Designing an antibody against an iron ABC transporter substrate-binding protein

The target was an iron ABC transporter substrate-binding protein from Nostocales, or possibly one domain of it.

Target sequence: MGNITFVKENQEVIAADGANLRQKALQNNIDIYKLFGKMMNCGGYGQCGCCVVEVVEGMENLSPRTDAENRLLKKKPENCRLACQTLVNGPVSVVTKP

Starting antibody Fv, numbered sequentially along each chain: VH: QVQLQESGPGLVKPSETLSLTCTVSGGSVSSSNSYWGWIRQPPGKGLEWIGSILGPTETAYNPSLKSRVTISVDTSKNQFSLKMNSMTAADTAVYYCARLEPMRVDSRFGDYVLVFHYWGQGTLVTVSS VL: QSALTQPPSVSGAPGQRVAISCTGSSADVLPGTYVHWYQQLPRTAPKLLIYGSSKRPSGVPDRFSGSQSGTSASLVITGLQPEDEADYFCQSIDFIDDEPVFGTGTKVTVL

The predicted pose of the binder on its target:
């Protein structure tokens, strides 16, 4: 159990271990998509890269990066994750739409 | 069907602001499933996306132009507009307005692709003293 | 930002086959998205030719076809006609950087 803190939205969300970050954001009306991802995205299958977040704290509490993340985020800072590929196993703070 | 028509000045002085308007007919600028965008093409060169708007407030802009571009919608006139500050000779181009809309493709999820399906005829804007 | 590279020109005689490539500068853009193609006849606005990498809108002849594999997409024109002489642009969307990306453009010349 741990809180997901969405820094821009000033909102904390309770998540059970293994919770999918994208699912928790959408369930709590957190706007994670930029303009073109809002109307068309891959639905969380790691194919488009439109669900990028920046991890400020709690990176150690997240599942390891996937092959999709390594491919799609190779030009992004190491603290960026795809929310759809990220499982939360403890407290974490993230910035949406970095 | 949907038709788009650019209007505005063809000549702009350096450092001044370009204002262009796109008038939409045969459809509504308020359509919730469509993005409205501006693309430009310098003479003899390729296409460059300037920016797009979804609804009255959600925008994205080309990062190289973002600091001087604003796109807005006027629903009462069924129009959307481009403002671009600090024009230089490098901004001389044909300016197109366009509708970027979802079109269905066969996929395992019934997915859509976003396509520039409707284009205005373009208006040449020359930046010159 | 990411760019889509196309050959500057290709040419063919009437009836021949020409192919136009569209290649991402990295693997990041094309594998996560679809590619669209536009035809631009002289002094006209671009017109949608292929969408979703391989779909033809109504009114586009079946001698135009598109495909995509990995970091590359291709437009093929078979049975080349004089009216196919135009500029052709590929286009995709970079969802990470939140922007449409156009190809550099290819001039097709009919000999």
């Amino acid at each position: 159990m741990g809180n997901i803190t969405f820094v821009k939205e000033n909102q904390e969300v309770i998540a059970a271990d293994g919770a999918n970050l994208r699912q928790k954001a959408l369930q709590n009306n957190i706007d994670i998509y930029k303009l073109f991802g809002k109307m068309m995205n891959c639905g969380g299958y790691g194919q488009c890269g439109c669900c990028v977040v920046e991890v400020v704290e709690g990176m150690e509490n997240l599942s390891p990066r996937t092959d999709a993340e390594n491919r799609l985020l190779k030009k992004k800072p190491e603290n960026c994750r795809l929310a759809c590929q990220t499982l939360v196993n403890g407290p974490v703070s993230v910035v949406t739409k970095p | 069907q949907v038709q788009l028509q650019e209007s505005g000045p063809g000549l702009v002085k350096p450092s001044e602001t370009l204002s262009l308007t796109c008038t939409v007919s045969g459809g509504s600028v308020s359509s919730s499933n469509s993005y409205w965008g501006w693309i430009r093409q310098p003479p003899g060169k390729g296409l460059e996306w300037i920016g797009s708007i979804l609804g009255p407030t959600e925008t994205a802009y080309n990062p190289s132009l973002k600091s001087r571009v604003t796109i807005s919608v006027d629903t009462s006139k069924n129009q959307f507009s481009l403002k671009m500050n600090s024009m230089t000779a490098a901004d001389t181009a044909v300016y197109y307005c366009a509708r970027l809309e979802p079109m269905r493709v066969d996929s395992r999820f019934g997915d859509y692709v976003l396509v520039f399906h409707y284009w205005g005829q373009g208006t040449l804007v020359t930046v010159s003293s | 930002q990411s760019a889509l590279t196309q050959p500057p020109s290709v040419s063919g005689a009437p009836g021949q086959r020409v192919a136009i490539s569209c290649t991402g500068s990295s693997a990041d853009v094309l594998p996560g998205t679809y590619v669209h193609w536009y035809q631009q006849l002289p002094r006209t606005a671009p017109k949608l030719l292929i969408y979703g990498s391989s779909k033809r809108p109504s009114g586009v002849p079946d001698r135009f076809s598109g495909s995509q594999s990995g970091t590359s997409a291709s437009l093929v024109i078979t049975g080349l006609q004089p009216e196919d002489e135009a500029d052709y642009f590929c286009q995709s969307i970079d969802f990470i950087d939140d922007e449409p990306v156009f190809g550099t453009g290819t001039k097709v010349t009919v000999l």

All the structures and binding effects that follow came from prediction, and none was measured in a laboratory.

We began with a mutant carrying isoleucine in place of heavy-chain Ser52, phenylalanine in place of light-chain Tyr34 and leucine in place of light-chain Asp98. The predicted change in binding was a decrease. Ser52 had rested against target Phe36, while Tyr34 had no stable contact. Asp98, in CDR-L3, had hydrogen-bonded to the backbone of target Leu35 and Phe36, which a leucine side chain cannot do. That was a plausible cause, but the mutant could not be docked reliably, and the mutations were never separated. The starting design remained the current lead.

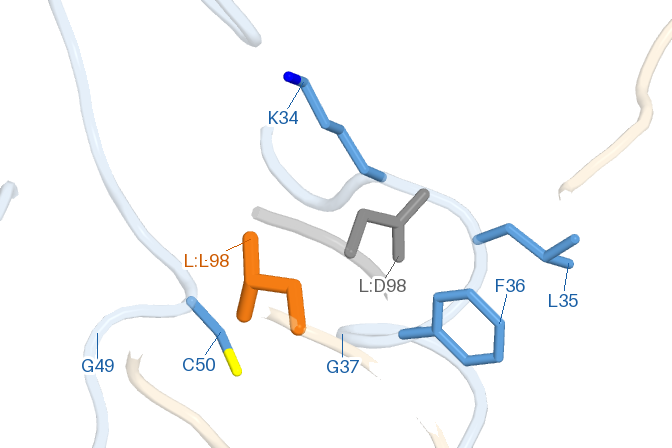
Leucine in place of light-chain Asp98 near target Lys34, Leu35 and Phe36, with the old side chain gray, the new one orange and target residues blue. These views use one predicted model apiece and draw its polar contacts as dashes; the text follows the consensus of the predictions, so the two can differ.

Next came valine in place of heavy-chain Tyr112 and leucine in place of light-chain Phe95. Per the model, binding moved upward. In CDR-H3, Tyr112 had only grazed target Met40, whereas valine packed against Met39. In CDR-L3, Leu95 kept target Phe36 and Cys50, gave up Gly37 and Cys48, and reached Met40, as did nearby light-chain Ile93. Smaller aliphatic side chains may have fitted the methionines more closely, though neither mutation could claim the credit alone. Both were carried forward.

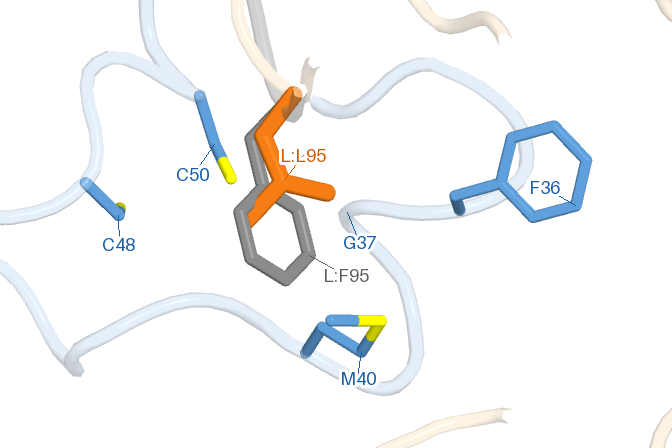
Leucine in place of light-chain Phe95, with target Phe36, Met40, Cys48 and Cys50.

We then evaluated glutamate in place of light-chain Pro31. This mutant was predicted to bind far more weakly than the current lead. The proline made no lasting contact and the mutant had no trustworthy pose, so contacts offered no explanation. Perhaps the rigid proline had been holding CDR-L1 in shape. It stayed.

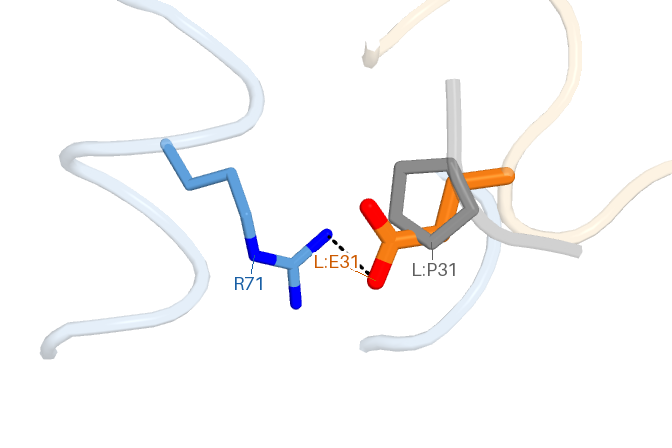
Glutamate in place of light-chain Pro31, with target Arg71.

With phenylalanine in place of light-chain Ala27 and glutamate in place of light-chain Asp97, little effect on affinity was expected. Ala27 had brushed target Lys74, and the larger ring found no steady partner. Glu97 preserved the salt bridge to target Lys76, suggesting that either acid could reach this flexible lysine. Neither mutation was kept.

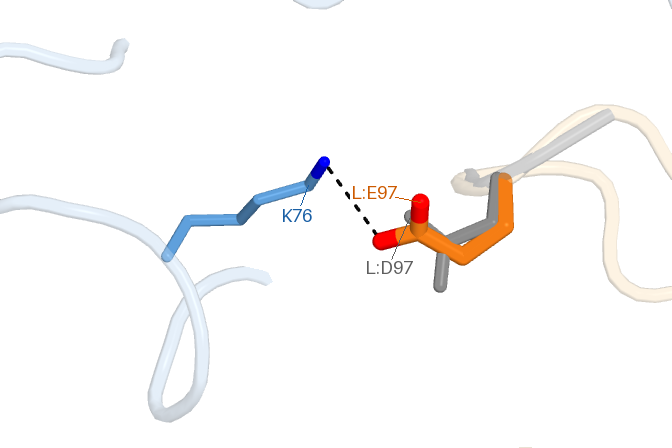
Glutamate in place of light-chain Asp97, with target Lys76.

For proline in place of light-chain Ala27, the computed change in binding was essentially nil. Again the faint touch on target Lys74 disappeared with nothing to replace it. This CDR-L1 position seemed to contribute little at that stage, and the alanine remained.

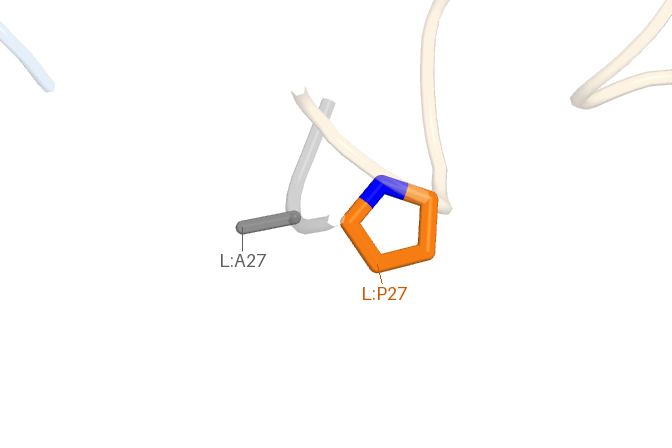
Proline in place of light-chain Ala27, with the old binder laid onto the new pose and no target residue close enough to draw.

Another mutant combined isoleucine in place of heavy-chain Val113, proline in place of light-chain Asp28 and glycine in place of light-chain Glu99. Modelled binding fell far below that of the current lead. The antibody adopted a different pose. Ile113 packed on target Met39 where valine had skimmed Met40, and Gly99, like the glutamate, hardly met the target. Pro28 lost the aspartate's salt bridge to target Lys75. Proline restricts a backbone and glycine loosens it, so altered loop shapes may have been responsible. All three mutations were dropped.

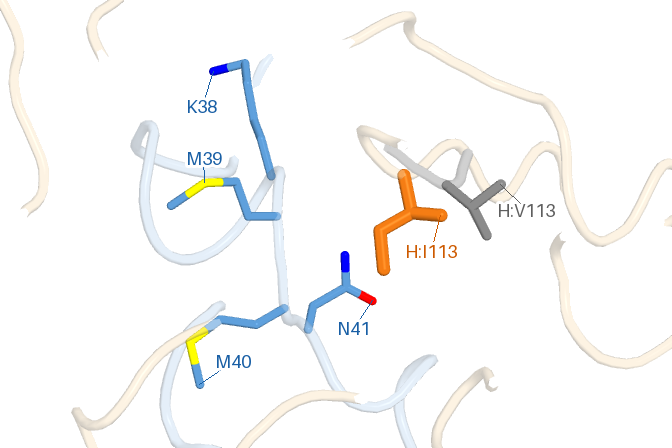
Isoleucine in place of heavy-chain Val113 near target Met39 and Met40, with the old binder laid onto the new pose.

We evaluated leucine in place of light-chain Pro100, in CDR-L3, and the prediction was weaker binding. Both residues packed against target Phe36. Light-chain Leu95 gained target Cys48, but heavy-chain Leu54 lost target Leu35. One reading was that extra bulk beside Phe36 nudged the surrounding loops out of position. The current lead kept its proline.

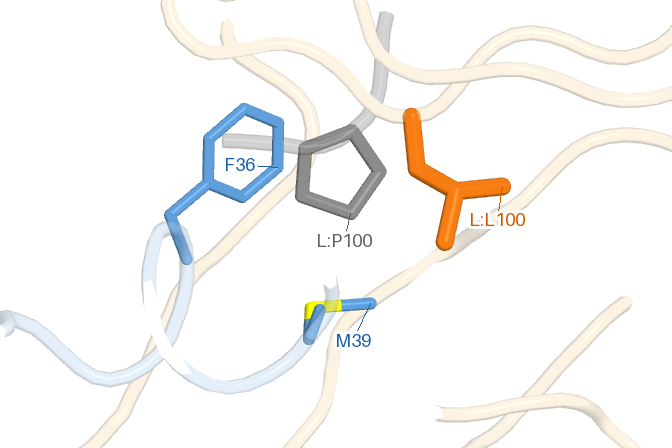
Leucine in place of light-chain Pro100, with target Phe36 and Met39.

The expected effect of phenylalanine in place of heavy-chain Asn33 was severely detrimental. This CDR-H1 asparagine had only just reached target Met39. An aromatic ring can pair well with methionine, but here no dependable pose emerged, leaving the cause uncertain. There may have been no room for the ring, and we retained Asn33.

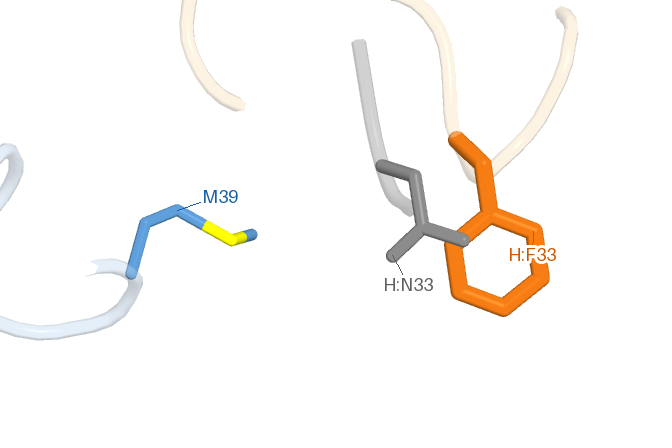
Phenylalanine in place of heavy-chain Asn33, with target Met39.

In the same loop, asparagine in place of heavy-chain Tyr35 gave a decrease in predicted binding. The tyrosine had done two jobs, hydrogen-bonding to the backbone of target Leu35 and packing against Leu35, Phe36 and Met39. The short asparagine did neither and merely grazed Met39. The pose shifted, and CDR-H2 rearranged its contacts, with heavy-chain Ser52 leaving target Phe36. Reach and hydrophobic surface both appeared to matter, so Tyr35 stayed.

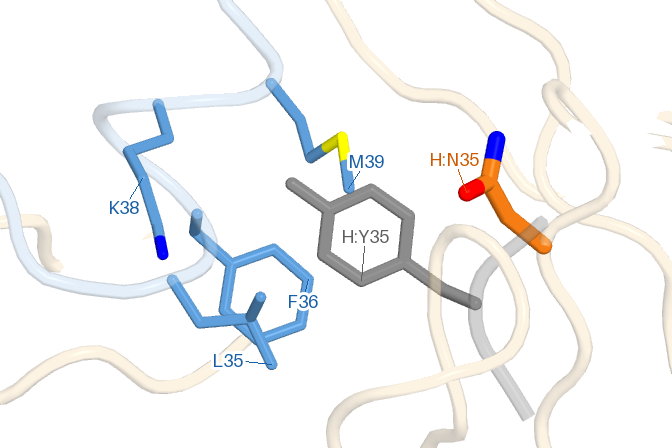
Asparagine in place of heavy-chain Tyr35, with target Leu35, Phe36 and Met39.

With phenylalanine in place of light-chain Ile93, the model put binding above that of the current lead. The partners of this CDR-L3 residue were still target Phe36 and Met40, so no new contact accounted for the gain. A broad ring probably fitted better against the aromatic side chain and the methionine sulfur. This mutant became the current lead.

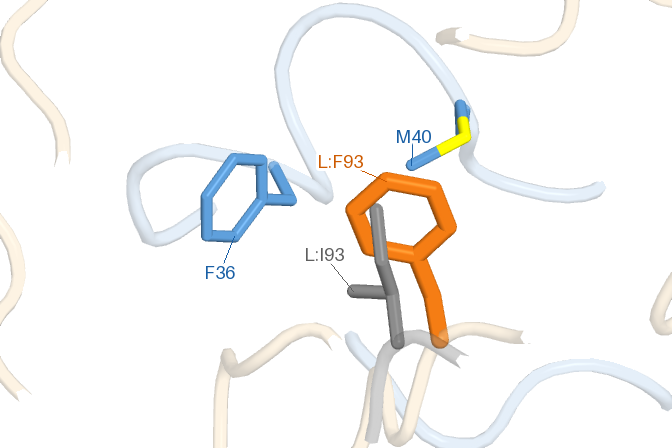
Phenylalanine in place of light-chain Ile93, with target Phe36 and Met40.

We also evaluated tryptophan in place of heavy-chain Tyr35. This mutant was predicted to bind about as strongly as the current lead. Tryptophan reproduced the hydrogen bond to target Leu35 and the packing on Leu35, Phe36 and Met39, as one might expect of another large aromatic with a donor group. Heavy-chain Leu54 gained target Lys38, and heavy-chain Glu58 formed a salt bridge with target Lys97, without evident benefit. Tyrosine was retained.

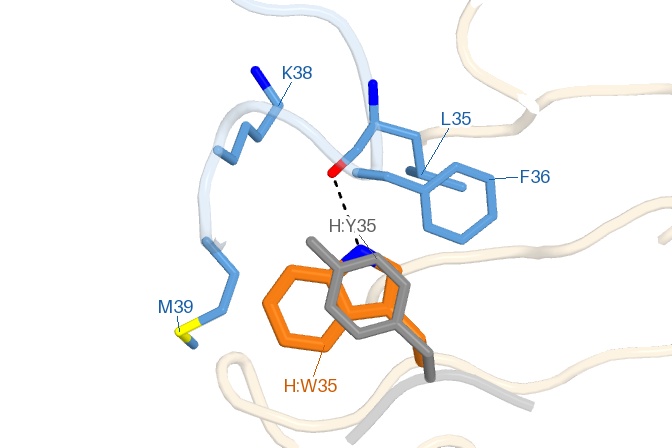
Tryptophan in place of heavy-chain Tyr35, with target Leu35, Phe36, Lys38 and Met39.

For arginine in place of heavy-chain Asp111, the expected effect on affinity was beneficial. The aspartate, in CDR-H3, had made no consistent contact. Arginine packed against target Cys42 and hydrogen-bonded to Gln47, both in loop structure beyond the helix bearing Phe36. Its length and hydrogen-bond donors seemed to extend the interface, and Arg111 joined the current lead.

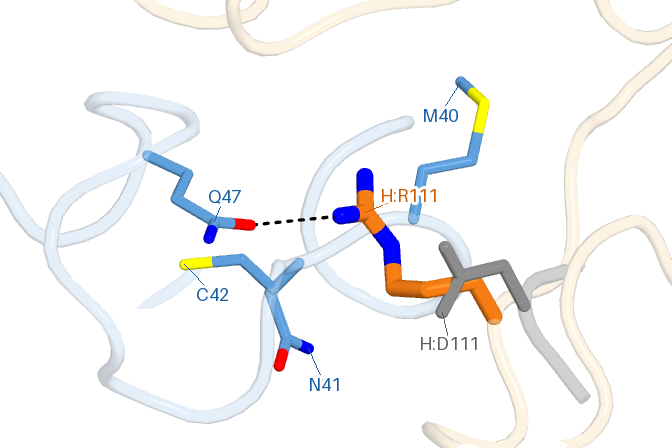
Arginine in place of heavy-chain Asp111, with target Cys42 and Gln47.

Then came valine in place of heavy-chain Thr59, together with the original phenylalanine in place of light-chain Leu95. The computed change in binding was a decrease. Residue 59 stayed at the fringe of target Leu35. Phe95 kept leucine's partners and added target Cys48, and light-chain Ile96 gained a backbone hydrogen bond to target Lys34. However, Ile96 lost target Leu72, and heavy-chain Leu114 lost target Phe36. The ring may have displaced its neighbors, although the valine could not be ruled out. Neither mutation was adopted.

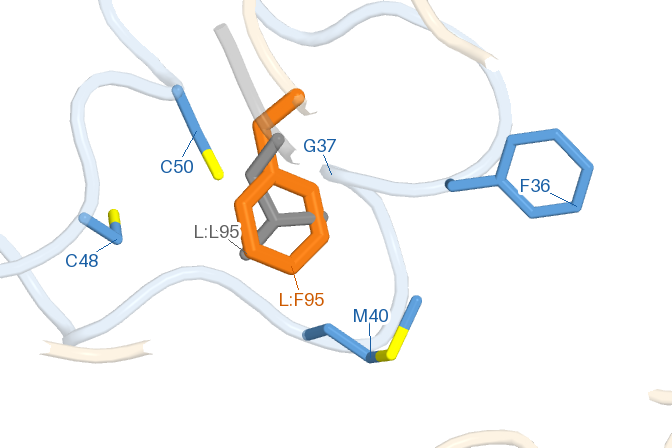
Phenylalanine in place of light-chain Leu95, with target Phe36, Met40, Cys48 and Cys50.

Glutamate in place of light-chain Ser26 moved modelled binding neither clearly up nor down. Serine had brushed target Lys75, and glutamate brushed both Lys74 and Lys75 without forming a salt bridge. Merely bringing an opposite charge close was apparently not enough, and Ser26 remained.

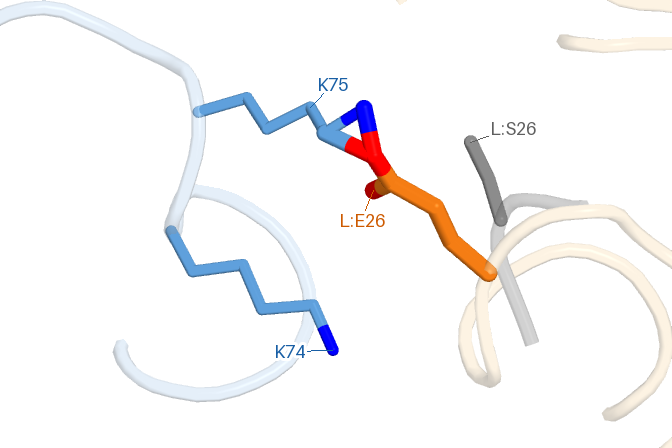
Glutamate in place of light-chain Ser26, with target Lys74 and Lys75.

We evaluated methionine in place of each of heavy-chain Tyr35, heavy-chain Ala60 and light-chain Pro100. This mutant was predicted to bind more weakly than the current lead. All three positions kept their packing partners, but Met35 could not supply the hydrogen bond to target Leu35. Heavy-chain Arg111 gained contacts with target Met40 and Asn41, while heavy-chain Leu100 and Val112 lost target Phe36 and Met39, respectively. The missing bond and the bulk at light-chain position 100 were both suspects, but neither was isolated. The mutant was set aside.

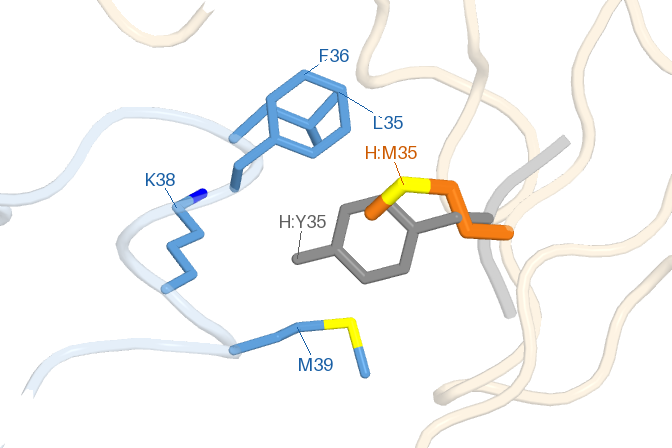
Methionine in place of heavy-chain Tyr35, with target Leu35, Phe36 and Met39.

With valine in place of light-chain Ile96, no appreciable effect on affinity was expected. The shorter CDR-L3 side chain still packed on target Gly49 and exchanged Leu72 for Lys76. That looked like an even trade, and the current lead was unchanged.

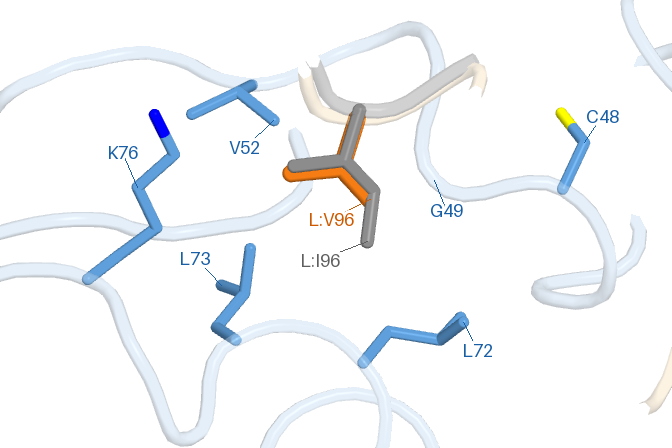
Valine in place of light-chain Ile96, with target Gly49, Leu72 and Lys76.

That same valine in place of light-chain Ile96 was then combined with valine in place of light-chain Asp28 and alanine in place of light-chain Pro100. The predicted change in binding was an increase. Asp28 by now only skimmed target Arg71, Leu72 and Lys74, whereas Val28 packed on Leu72, the very residue that Val96 gave up. Ala100 barely reached target Phe36, and heavy-chain Leu100 lost that contact. Since Val96 alone had been neutral, the gain presumably needed one or both of the other mutations, perhaps through the hydrophobic match between Val28 and Leu72. All three were kept.

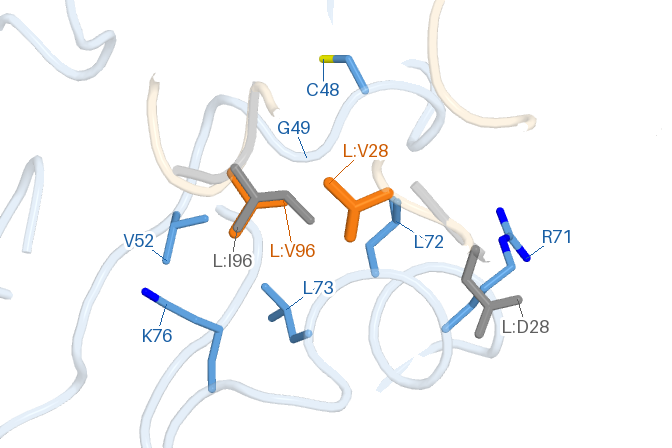
Valines in place of light-chain Ile96 and Asp28, with target Gly49, Arg71, Leu72 and Lys76.

This gave the best design overall: VH: QVQLQESGPGLVKPSETLSLTCTVSGGSVSSSNSYWGWIRQPPGKGLEWIGSILGPTETAYNPSLKSRVTISVDTSKNQFSLKMNSMTAADTAVYYCARLEPMRVDSRFGRVVLVFHYWGQGTLVTVSS VL: QSALTQPPSVSGAPGQRVAISCTGSSAVVLPGTYVHWYQQLPRTAPKLLIYGSSKRPSGVPDRFSGSQSGTSASLVITGLQPEDEADYFCQSFDLVDDEAVFGTGTKVTVL

It differed from the start by heavy-chain Arg111 and Val112 and light-chain Val28, Phe93, Leu95, Val96 and Ala100. Its predicted binding was far stronger, and its interface was modelled with confidence.

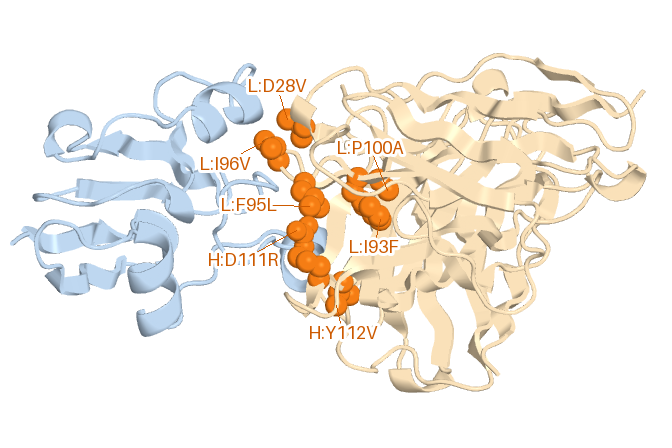
The whole final complex, with the target pale blue, the binder pale orange and the side chains that differ from the start as orange spheres.

So what did this target want? Above all, the predictions favored a close hydrophobic fit around the helix bearing target Leu35, Phe36, Met39 and Met40. Heavy-chain position 35 called for a large aromatic able to donate a hydrogen bond, either tyrosine or tryptophan. Light-chain position 93 preferred phenylalanine to isoleucine. Aliphatic residues at light-chain 95 and heavy-chain 112 did well as a pair, alongside heavy-chain Leu114, while heavy-chain Trp49, Ser52, Leu54 and Ala60 completed the packing on target Phe36 and Leu35.

Around that core, the predictions favored a long arginine at heavy-chain 111, which still packed on target Cys42 in the final model, although its bond to Gln47 did not persist. The best design also had small hydrophobic residues at light-chain 28 and 96, facing target Leu72 and Gly49. It retained light-chain Asp98 against the target backbone, and acids at light-chain 97 and heavy-chain 58 paired with target Lys76 and Lys38.

The predictions argued against shrinking heavy-chain Tyr35 to asparagine, putting a bulky residue at heavy-chain 33 or light-chain 100, and replacing light-chain Pro31 with glutamate. The largest computed losses from single mutations came at residues that scarcely touched the target, so a lack of contacts did not make a position safe to change.